# Side-chain replacements in a minibinder against Exosporium protein C

The target is Exosporium protein C from Bacillales, or possibly one domain of it: MNSCEKNCSCERCKPCNVPVSGVMKAIDKCNITQVQPPSIVENFVFNVQEGFVESDFFTLTLPSITLTGNQKVRLEVSSQVGALTTSGPTFYIEDIYLTLNRNALPLNTNAGTNVETRIFSSMVKVNPVDNQNFTTLITLLHVDNPGPGVYTYSVDVRNESQNIEDPFIISTIITATIYNA

The starting design is a minibinder of 94 residues: MDIGYFLKSAIKQLKKLQKSSDKEIAEQIQEKIELLEDAYDNVEKLSFDEVEDIVEEVLDFLEKNKDKMDKRKVTRLIKMIKNFLKNLRIVKKN

Backbone model:
């Protein structure tokens, strides 16, 4: 009753423990491996959202989270940032950062740099002598694996744009998803 | 959280508020600017508790005198400072 069709959906010499004689070589081996998908939906999802803020700097902080065992956390940040451009100049410079923090300290990559996203662009104005608003979307995605413990994650939103006035942040959301690895 | 960038932002907004204020309030605002500038110069040496105390002094000043100031500018600054303090307090509990 050991049918090769139990798992033969993949290849003809295949996949489903086809009972063939001999030892399968690495290249010719008709092995079926069930890859379990990562389970991210069994974990807790946290987010905090902030609406309109009239500032060039703002920090948004999640409630503390507890990691146990081999749990990891995926952090997703979305922020819509803008300003009124200064009348006169024919261009402005978008210079906007999101910087991720853990326990109030900048989170670092394995290379020792900050976990951050930067938009840096020179922009030609449609009506160079008029004030005009711009808005832009900035995002950040990172997976952190600090080990078991209690952690507070936050994001700094920073608008260092030039030839602007009245910087603002329209909305910001930071989401943490805790999952087993 | 970058305390230094917050301090620079707060100083900038205090200077804008100062320019739109009468002489008596502008002098008091100058004292708060100098307080924050000193904190910025020493930011790497300050504890979270010390930062909180300095920022609360500025907040208390603004709340007590907001009726004497440009309403939009002072309201914006107070909101920014309250948000910073809220986040700082959350982090300190960890």
């Amino acid at each position: 009753m050991n049918s090769c069709e139990k798992n033969c959906s993949c290849e003809r010499c295949k996949p489903c423990n086809v009972p063939v004689s001999g030892v399968m070589k690495a290249i010719d081996k008709c092995n079926i491996t069930q890859v379990q998908p990562p389970s991210i939906v069994e974990n807790f999802v946290f987010n905090v959202q902030e609406g309109f803020v009239e500032s060039d700097f703002f920090t948004l902080t999640l409630p503390s989270i507890t990691l146990t065992g081999n749990q990891k956390v995926r952090l997703e940040v979305s922020s819509q940032v803008g300003a009124l451009t200064t009348s006169g100049p024919t261009f402005y410079i978008e210079d906007i950062y999101l910087t991720l923090n853990r326990n109030a300290l900048p989170l670092n990559t394995n290379a020792g740099t900050n976990v951050e996203t930067r938009i840096f662009s020179s922009m030609v104005k449609v009506n160079p002598v008029d004030n005009q608003n711009f808005t832009t979307l900035i995002t950040l995605l990172h997976v952190d694996n600090p080990g078991p413990g209690v952690y507070t994650y936050s994001v700094d939103v920073r608008n260092e744009s030039q030839n602007i006035e009245d910087p603002f942040i329209i909305s910001t959301i930071i989401t943490a998803t805790i999952y087993n690895a | 959280m970058d305390i230094g960038y917050f301090l620079k932002s707060a100083i900038k907004q205090l200077k804008k508020l100062q320019k739109s204020s009468d002489k008596e309030i502008a002098e008091q605002i100058q004292e708060k600017i100098e307080l924050l500038e000193d904190a910025y110069d020493n930011v790497e040496k300050l504890s979270f508790d010390e930062v909180e105390d300095i920022v609360e002094e500025v907040l208390d000043f603004l709340e007590k005198n907001k009726d004497k100031m440009d309403k939009r500018k002072v309201t914006r600054l107070i909101k920014m400072i309250k948000n910073f303090l809220k986040n700082l307090r959350i982090v300190k509990k960890n």

None of these binders has been made or tested, so every structure and outcome here is a computed prediction.

## Asp2Asn + Ser9Ala

What happens if the binder gives up a negative charge and a hydroxyl together? Asp2, in its opening loop, makes a backbone hydrogen bond to the target's Asp156. Ser9, in helix 1, hydrogen-bonds to the target's Asp56.

The modelled interface improves greatly, and this design becomes the template, the running best on which further replacements are made. Asn2 keeps the backbone bond, and Ala9 rests against the target's Phe57. The binder's Tyr5 gains a hydrogen bond to target Asn114, and its Arg76 gains links to target Asp56 and the Pro167 backbone. Meanwhile, its Met1 loses bonds to target Asn101 and Ala104, and its Lys12 loses a salt bridge to Asp56.

Asn2 may relieve repulsion between acids, and a methyl group may suit the aromatic ring, but this round cannot separate the two effects.

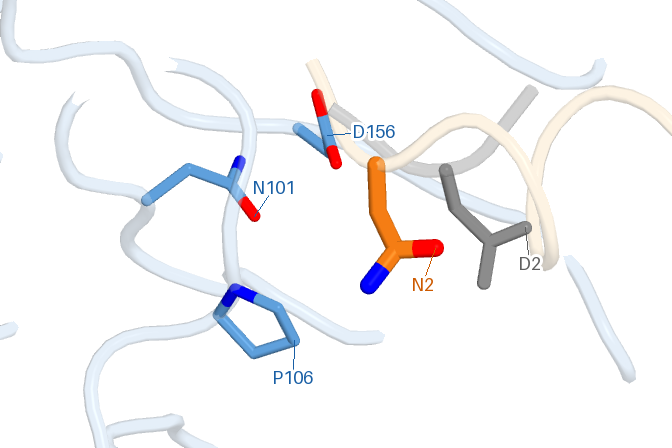
Asp2Asn, with the old side chain in gray, the new one in orange, and the target's Asn101, Pro106 and Asp156 in blue. Here and below, any dashes link polar atoms that lie close in one sampled model; some don't hold up in repeat predictions, and the text doesn't count them.

## Arg76Glu + Asn94Thr

How does a charge reversal fare alongside a new terminal residue? Arg76, in binder helix 4, forms salt bridges with the target's Asp56 and Asp166, bonds to its Pro167 backbone and lies against its Glu54 and Ser55. The binder's Asn94 hydrogen-bonds to target Ser64 and Thr152.

The modelled interface deteriorates sharply, so the template stays. Glu76 has none of arginine's bonds and sits near the like-charged Glu54, while Thr94 holds Thr152 but not Ser64. An acid in an acidic patch is a plausible cause, though either replacement may contribute.

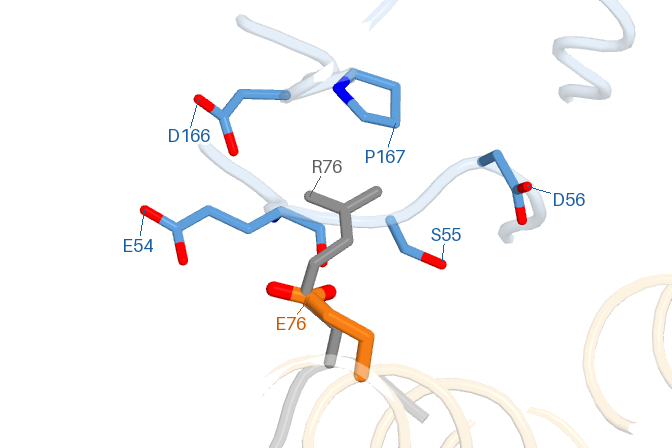
Arg76Glu beside the target's Glu54, Ser55, Asp56, Asp166 and Pro167.

## Lys16Leu

Lys16, in binder helix 1, only grazes the target's Glu165. What follows when leucine takes its place?

A large deterioration follows in the model, and the replacement is dropped. Leu16 finds no lasting partner. Elsewhere, the binder's Arg76 and Met80 lose their contacts with target Asp56, and its Met1 leaves target Ala104. The old contact is too faint to explain so much, although longer-range attraction to this acidic surface may matter.

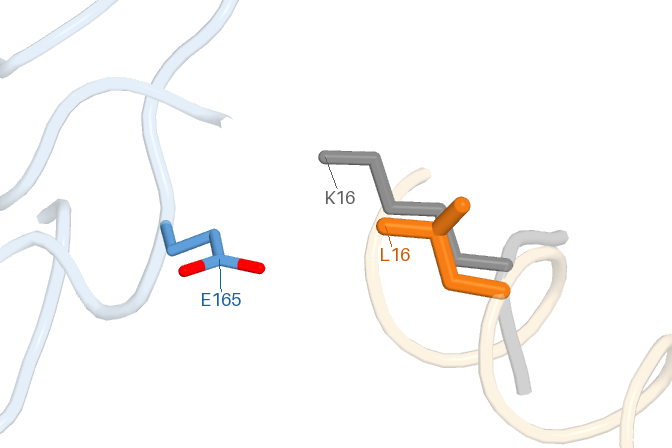
Lys16Leu shown with the target's Glu165.

## Asn83Lys

What does a positive charge do at position 83 of binder helix 4? Here asparagine leans on the target's Phe58 and hydrogen-bonds to the backbone of its Thr59.

The modelled interface deteriorates greatly, and Asn83 is retained. Lys83 still touches Phe58 and forms a salt bridge with target Glu50, but the Thr59 bond is gone. The binder's Asn87 also loses a bond to the backbone of target Thr61. A short amide probably fits this strand in a way that a flexible lysine cannot, even with a new charge pair.

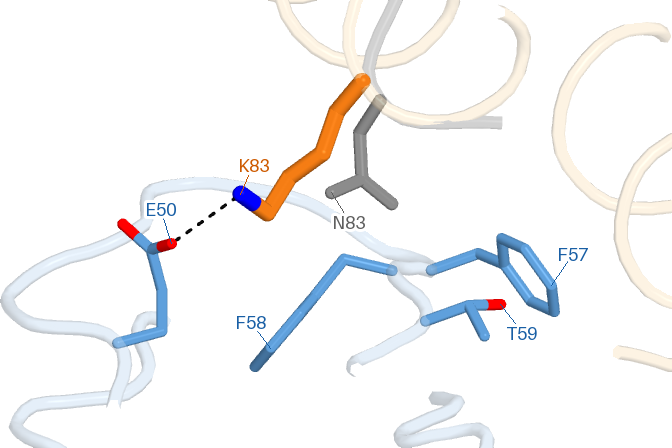
Asn83Lys with the target's Glu50, Phe57, Phe58 and Thr59.

## Gln13Leu + Met80Ile

Two binder residues meet the target's Asp56: Gln13 in helix 1 hydrogen-bonds to it, and Met80 in helix 4 lies against both it and the neighbouring Phe57. What if both become branched hydrocarbons?

The result is a much poorer modelled interface, and neither is kept. Leu13 touches Asp56 without a hydrogen bond, and Ile80 contacts target Ser55 instead of methionine's partners. The binder's Arg76 also lets go of target Asp166 and Pro167. The missing amide, the altered shape at position 80, or both may be responsible.

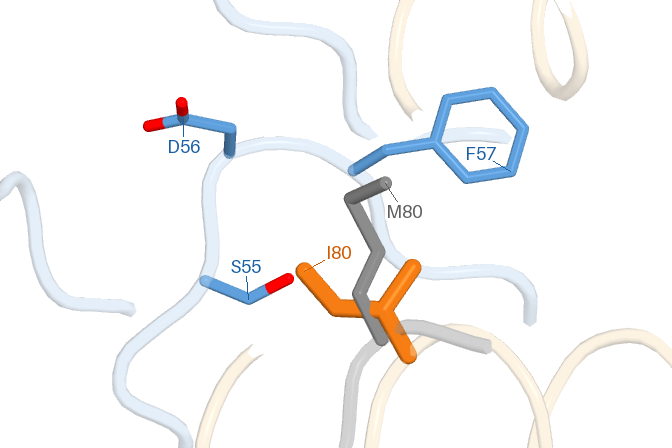
Met80Ile next to the target's Ser55, Asp56 and Phe57.

## Tyr5Ile + Lys12Leu

How does the target respond to a more hydrophobic helix 1? The binder's Tyr5 sits against target Phe57 and Arg158 and hydrogen-bonds to Asn114. Its Lys12 bonds to the backbone of target Ser161.

The modelled interface deteriorates steeply, leaving the template as it is. Ile5 still meets Phe57 and Arg158 but cannot bond to Asn114, and Leu12 makes no consistent contact. This suggests that the polar tips matter, though the share of each is unknown.

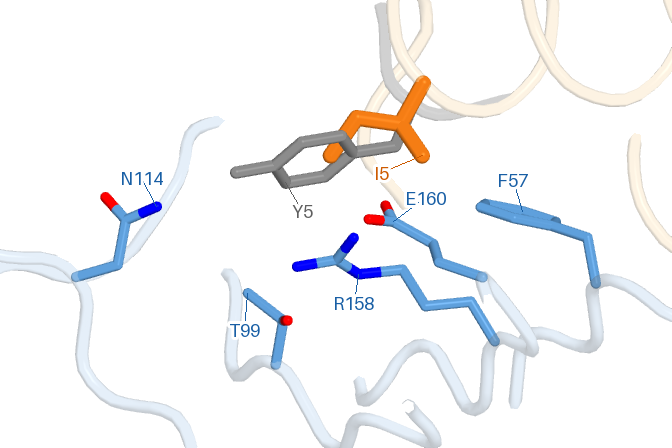
Tyr5Ile among the target's Phe57, Asn114, Arg158 and Glu160.

## Arg76Trp

The binder's Arg76 links the target's Asp56, Asp166 and Pro167 backbone. What does a large aromatic side chain do in its place?

It brings a large deterioration of the modelled interface and is discarded. Trp76 lies along target Phe52, Val53 and Glu54, hydrogen-bonding to the last, but makes none of those links. The binder's Lys12 regains its salt bridge to Asp56. These new contacts apparently do not replace a positive group held between the aspartates.

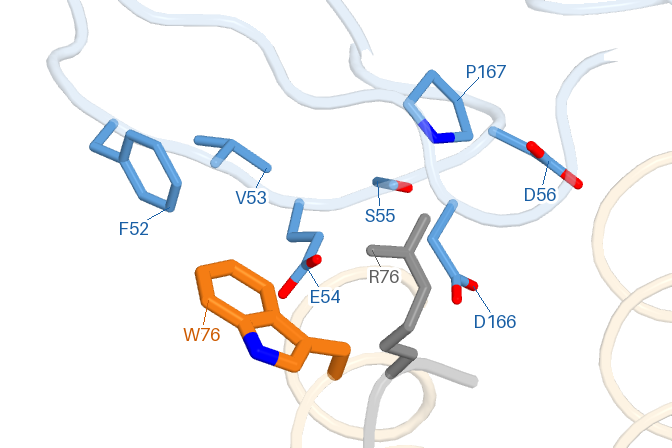
Arg76Trp with the target's Phe52 through Asp56, Asp166 and Pro167.

## Met1Ser

How much does the binder's first side chain matter? Met1 nestles against the target's Thr59 and Ala104, while its backbone bonds to target Ser154.

With serine there, the modelled interface deteriorates severely, so methionine stays. Ser1 has no stable contact, and the adjacent Asn2 loses its backbone bond to target Asp156. Methionine's long nonpolar side chain probably holds the opening loop in place.

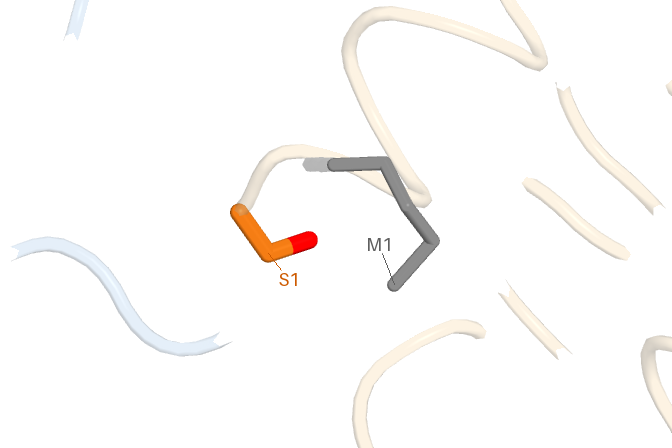
Met1Ser, with the old binder overlaid on the new pose and no target residue near enough to draw.

## Asn94Leu

At the binder's other end, Asn94 hydrogen-bonds to the target's Ser64 and Thr152. What comes of a nonpolar residue of similar size?

The modelled interface deteriorates, and the template keeps Asn94. Leu94 touches Thr152 but forms neither bond. Threonine also misses Ser64, so the amide seems well suited to spanning these hydroxyl-bearing residues.

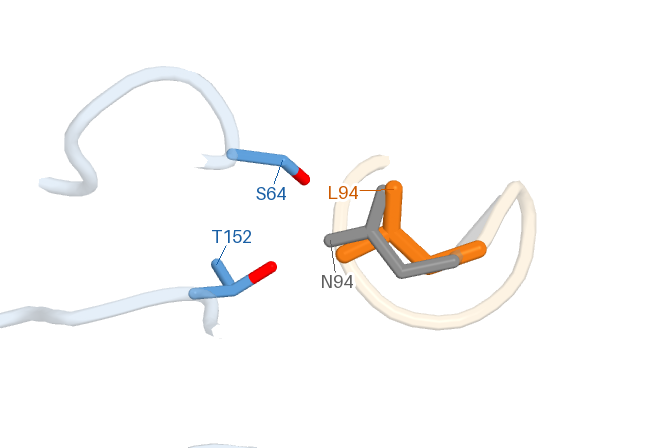
Asn94Leu beside the target's Ser64 and Thr152.

## Tyr5Asp + Gln13Met

What if binder helix 1 takes on an acid and a methionine? Tyr5 touches the target's Phe57 and Arg158 and bonds to its Asn114, while Gln13 bonds to its Asp56.

The pair makes the modelled interface worse and is set aside. Asp5 forms a salt bridge with Arg158, but it loses Asn114 and lies near the target's negative Glu160. Met13 touches Asp56 without bonding to it. Repulsion and the lost hydrogen bonds may outweigh the salt bridge, though neither replacement can be singled out.

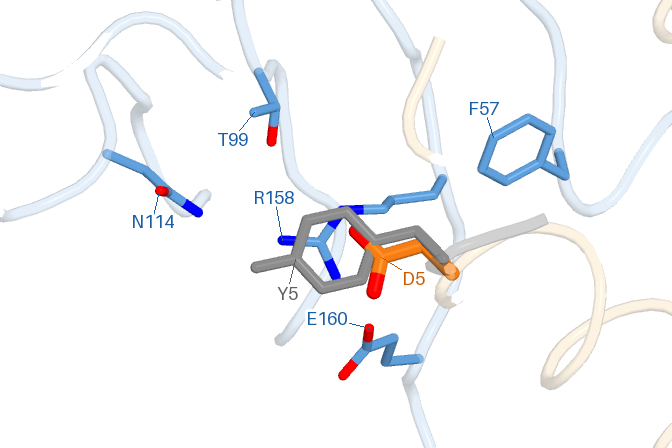
Tyr5Asp with the target's Phe57, Asn114, Arg158 and Glu160.

## Tyr5Arg

And what about the opposite charge at that binder position? Again the residue replaced is Tyr5, with its ring against the target's Phe57 and Arg158 and its hydrogen bond to Asn114.

The modelled interface improves, and Arg5 joins the template. It preserves those contacts and adds a salt bridge to target Glu160, although it also brings a like charge close to Arg158. Arginine's long stem can probably stand in for the ring, while its tip reaches both Asn114 and Glu160, enough to offset the repulsion.

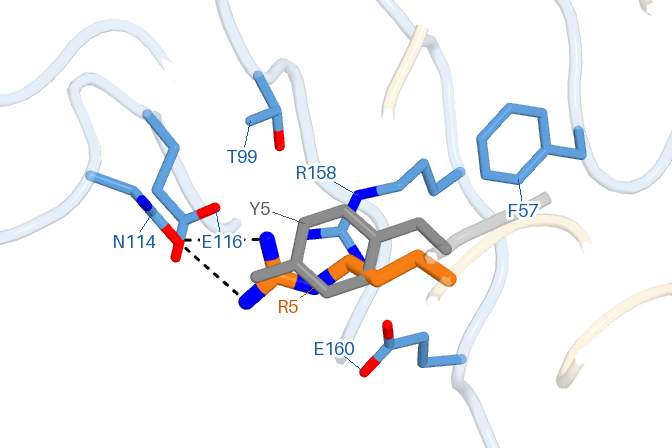
Tyr5Arg among the target's Phe57, Asn114, Glu116, Arg158 and Glu160.

## Met1Thr + Arg5Trp

The binder's Met1 rests on target Thr59 and Ala104, and its Arg5 bonds to target Asn114 and Glu160. What happens when the first turns polar and the second aromatic?

The modelled interface deteriorates greatly, and neither replacement carries forward. Thr1 hydrogen-bonds to target Thr59 and Asp156 but leaves Ala104. Trp5 lies against target Phe57, Arg158 and Glu160 without arginine's bonds, while the binder's Lys8 pairs with Glu160. The gains apparently fail to cover the losses, which could arise at either position.

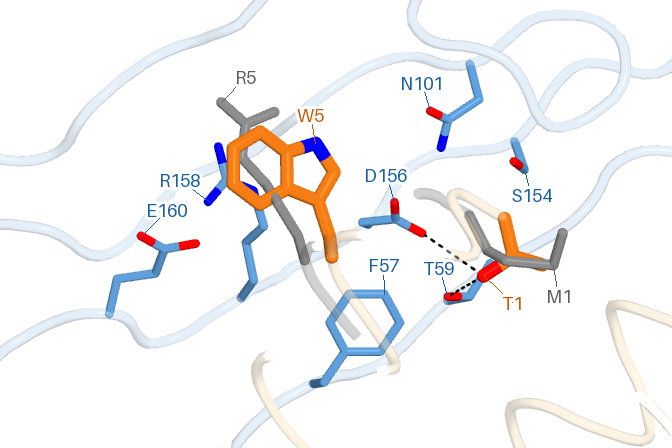
Met1Thr + Arg5Trp with the target's Phe57, Thr59, Ser154, Asp156, Arg158 and Glu160.

## Arg76Gln

How does a neutral amide compare with the binder's Arg76, which pairs with the target's Asp56 and Asp166 and bonds to its Pro167 backbone?

The modelled interface is far worse, so arginine remains. Gln76 engages only target Glu54. The binder's Gln13 and Met80 no longer nestle against Asp56, and its Lys12 loses the bond to target Ser161. Together with the glutamate and tryptophan rounds, this suggests that the site needs both reach and positive charge.

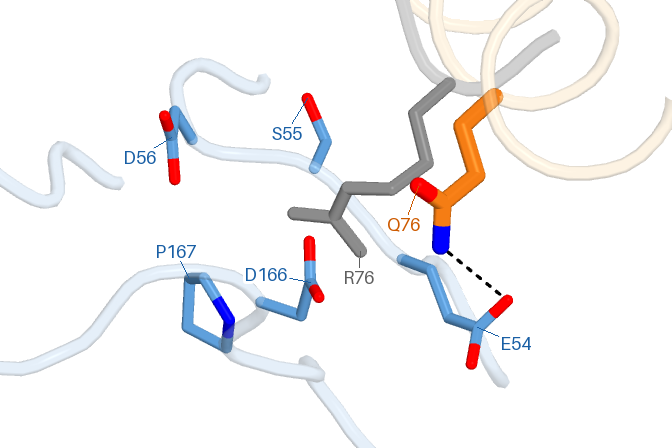
Arg76Gln near the target's Glu54, Ser55, Asp56, Asp166 and Pro167.

## Asn2Tyr + Phe6Thr

What if the binder gains a ring in its opening loop and loses one from helix 1? Asn2 makes a backbone bond to the target's Asp156, and Phe6 presses against the target's Phe57.

A sharp deterioration of the modelled interface leaves the template unchanged. Tyr2 touches target Pro106 and loses the Asp156 bond, while Thr6 still meets Phe57. The binder's Arg5 picks up target Thr99, Asn101 and Asp156 but loses its Glu160 salt bridge. The start of the binder seems to shift, and either replacement could cause that.

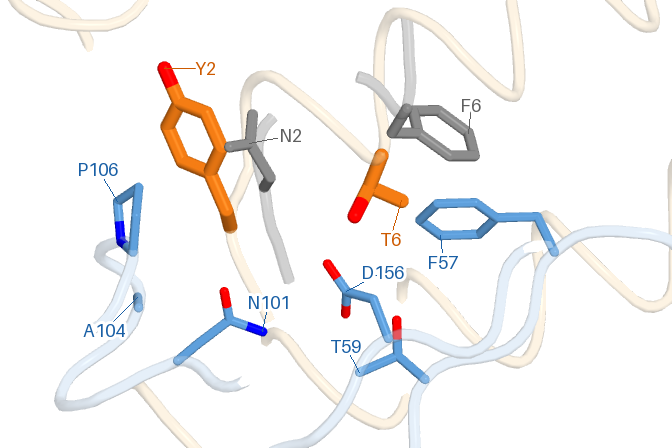
Asn2Tyr + Phe6Thr with the target's Phe57, Asn101, Ala104, Pro106 and Asp156.

## Arg5Trp

What does tryptophan do at binder position 5 when Met1 is left alone? It replaces an arginine that lies against the target's Phe57 and Arg158 and bonds to its Asn114 and Glu160.

The modelled interface deteriorates greatly, and Arg5 stays. Trp5 touches target Phe57, Thr99 and Arg158 but makes neither polar link. This replacement is therefore harmful by itself, probably because added bulk cannot substitute for those bonds.

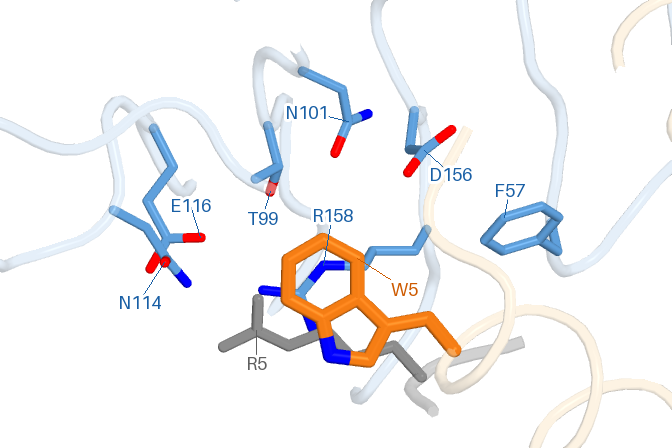
Arg5Trp beside the target's Phe57, Thr99, Asn114 and Arg158.

## Asp2Asn + Tyr5Arg + Ser9Ala

The best design overall carries these three replacements. Its interface is predicted with confidence and is greatly improved over the start.

Its sequence is: MNIGRFLKAAIKQLKKLQKSSDKEIAEQIQEKIELLEDAYDNVEKLSFDEVEDIVEEVLDFLEKNKDKMDKRKVTRLIKMIKNFLKNLRIVKKN

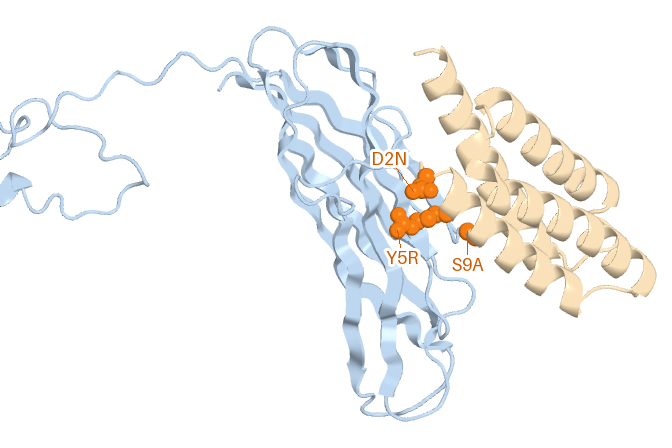
The whole final complex, with the target in pale blue, the binder in pale orange and the side chains that differ from the start as orange spheres.

## What does this target want from a binder?

The predictions favor arginine at binder position 76, reaching the target's Asp56, Asp166 and Pro167 backbone. They also favor arginine at position 5, where it lies on target Phe57 while bonding to Asn114 and Glu160. Tyrosine serves less well there, and tryptophan much less.

Along the target's strands, they favor short amides: binder Asn83 for the Thr59 backbone, and Asn94 for Thr152 and the nearby loop residue Ser64. Methionine is preferred at position 1, and lysine at position 16 despite its faint contact.

The best model also gathers binder Phe6, Ala9 and Met80 around target Phe57, bonds Gln13 to target Asp56 and Lys12 to target Ser161, and places a neutral Asn2 by target Asp156. The evidence for these comes only from paired replacements.

The predictions argue against placing acids near the target's acidic residues, trading hydrogen-bonding groups for hydrophobic bulk, and shortening the first side chain. A new salt bridge is best sought, as with Arg5, through a side chain that also keeps the bonds already there.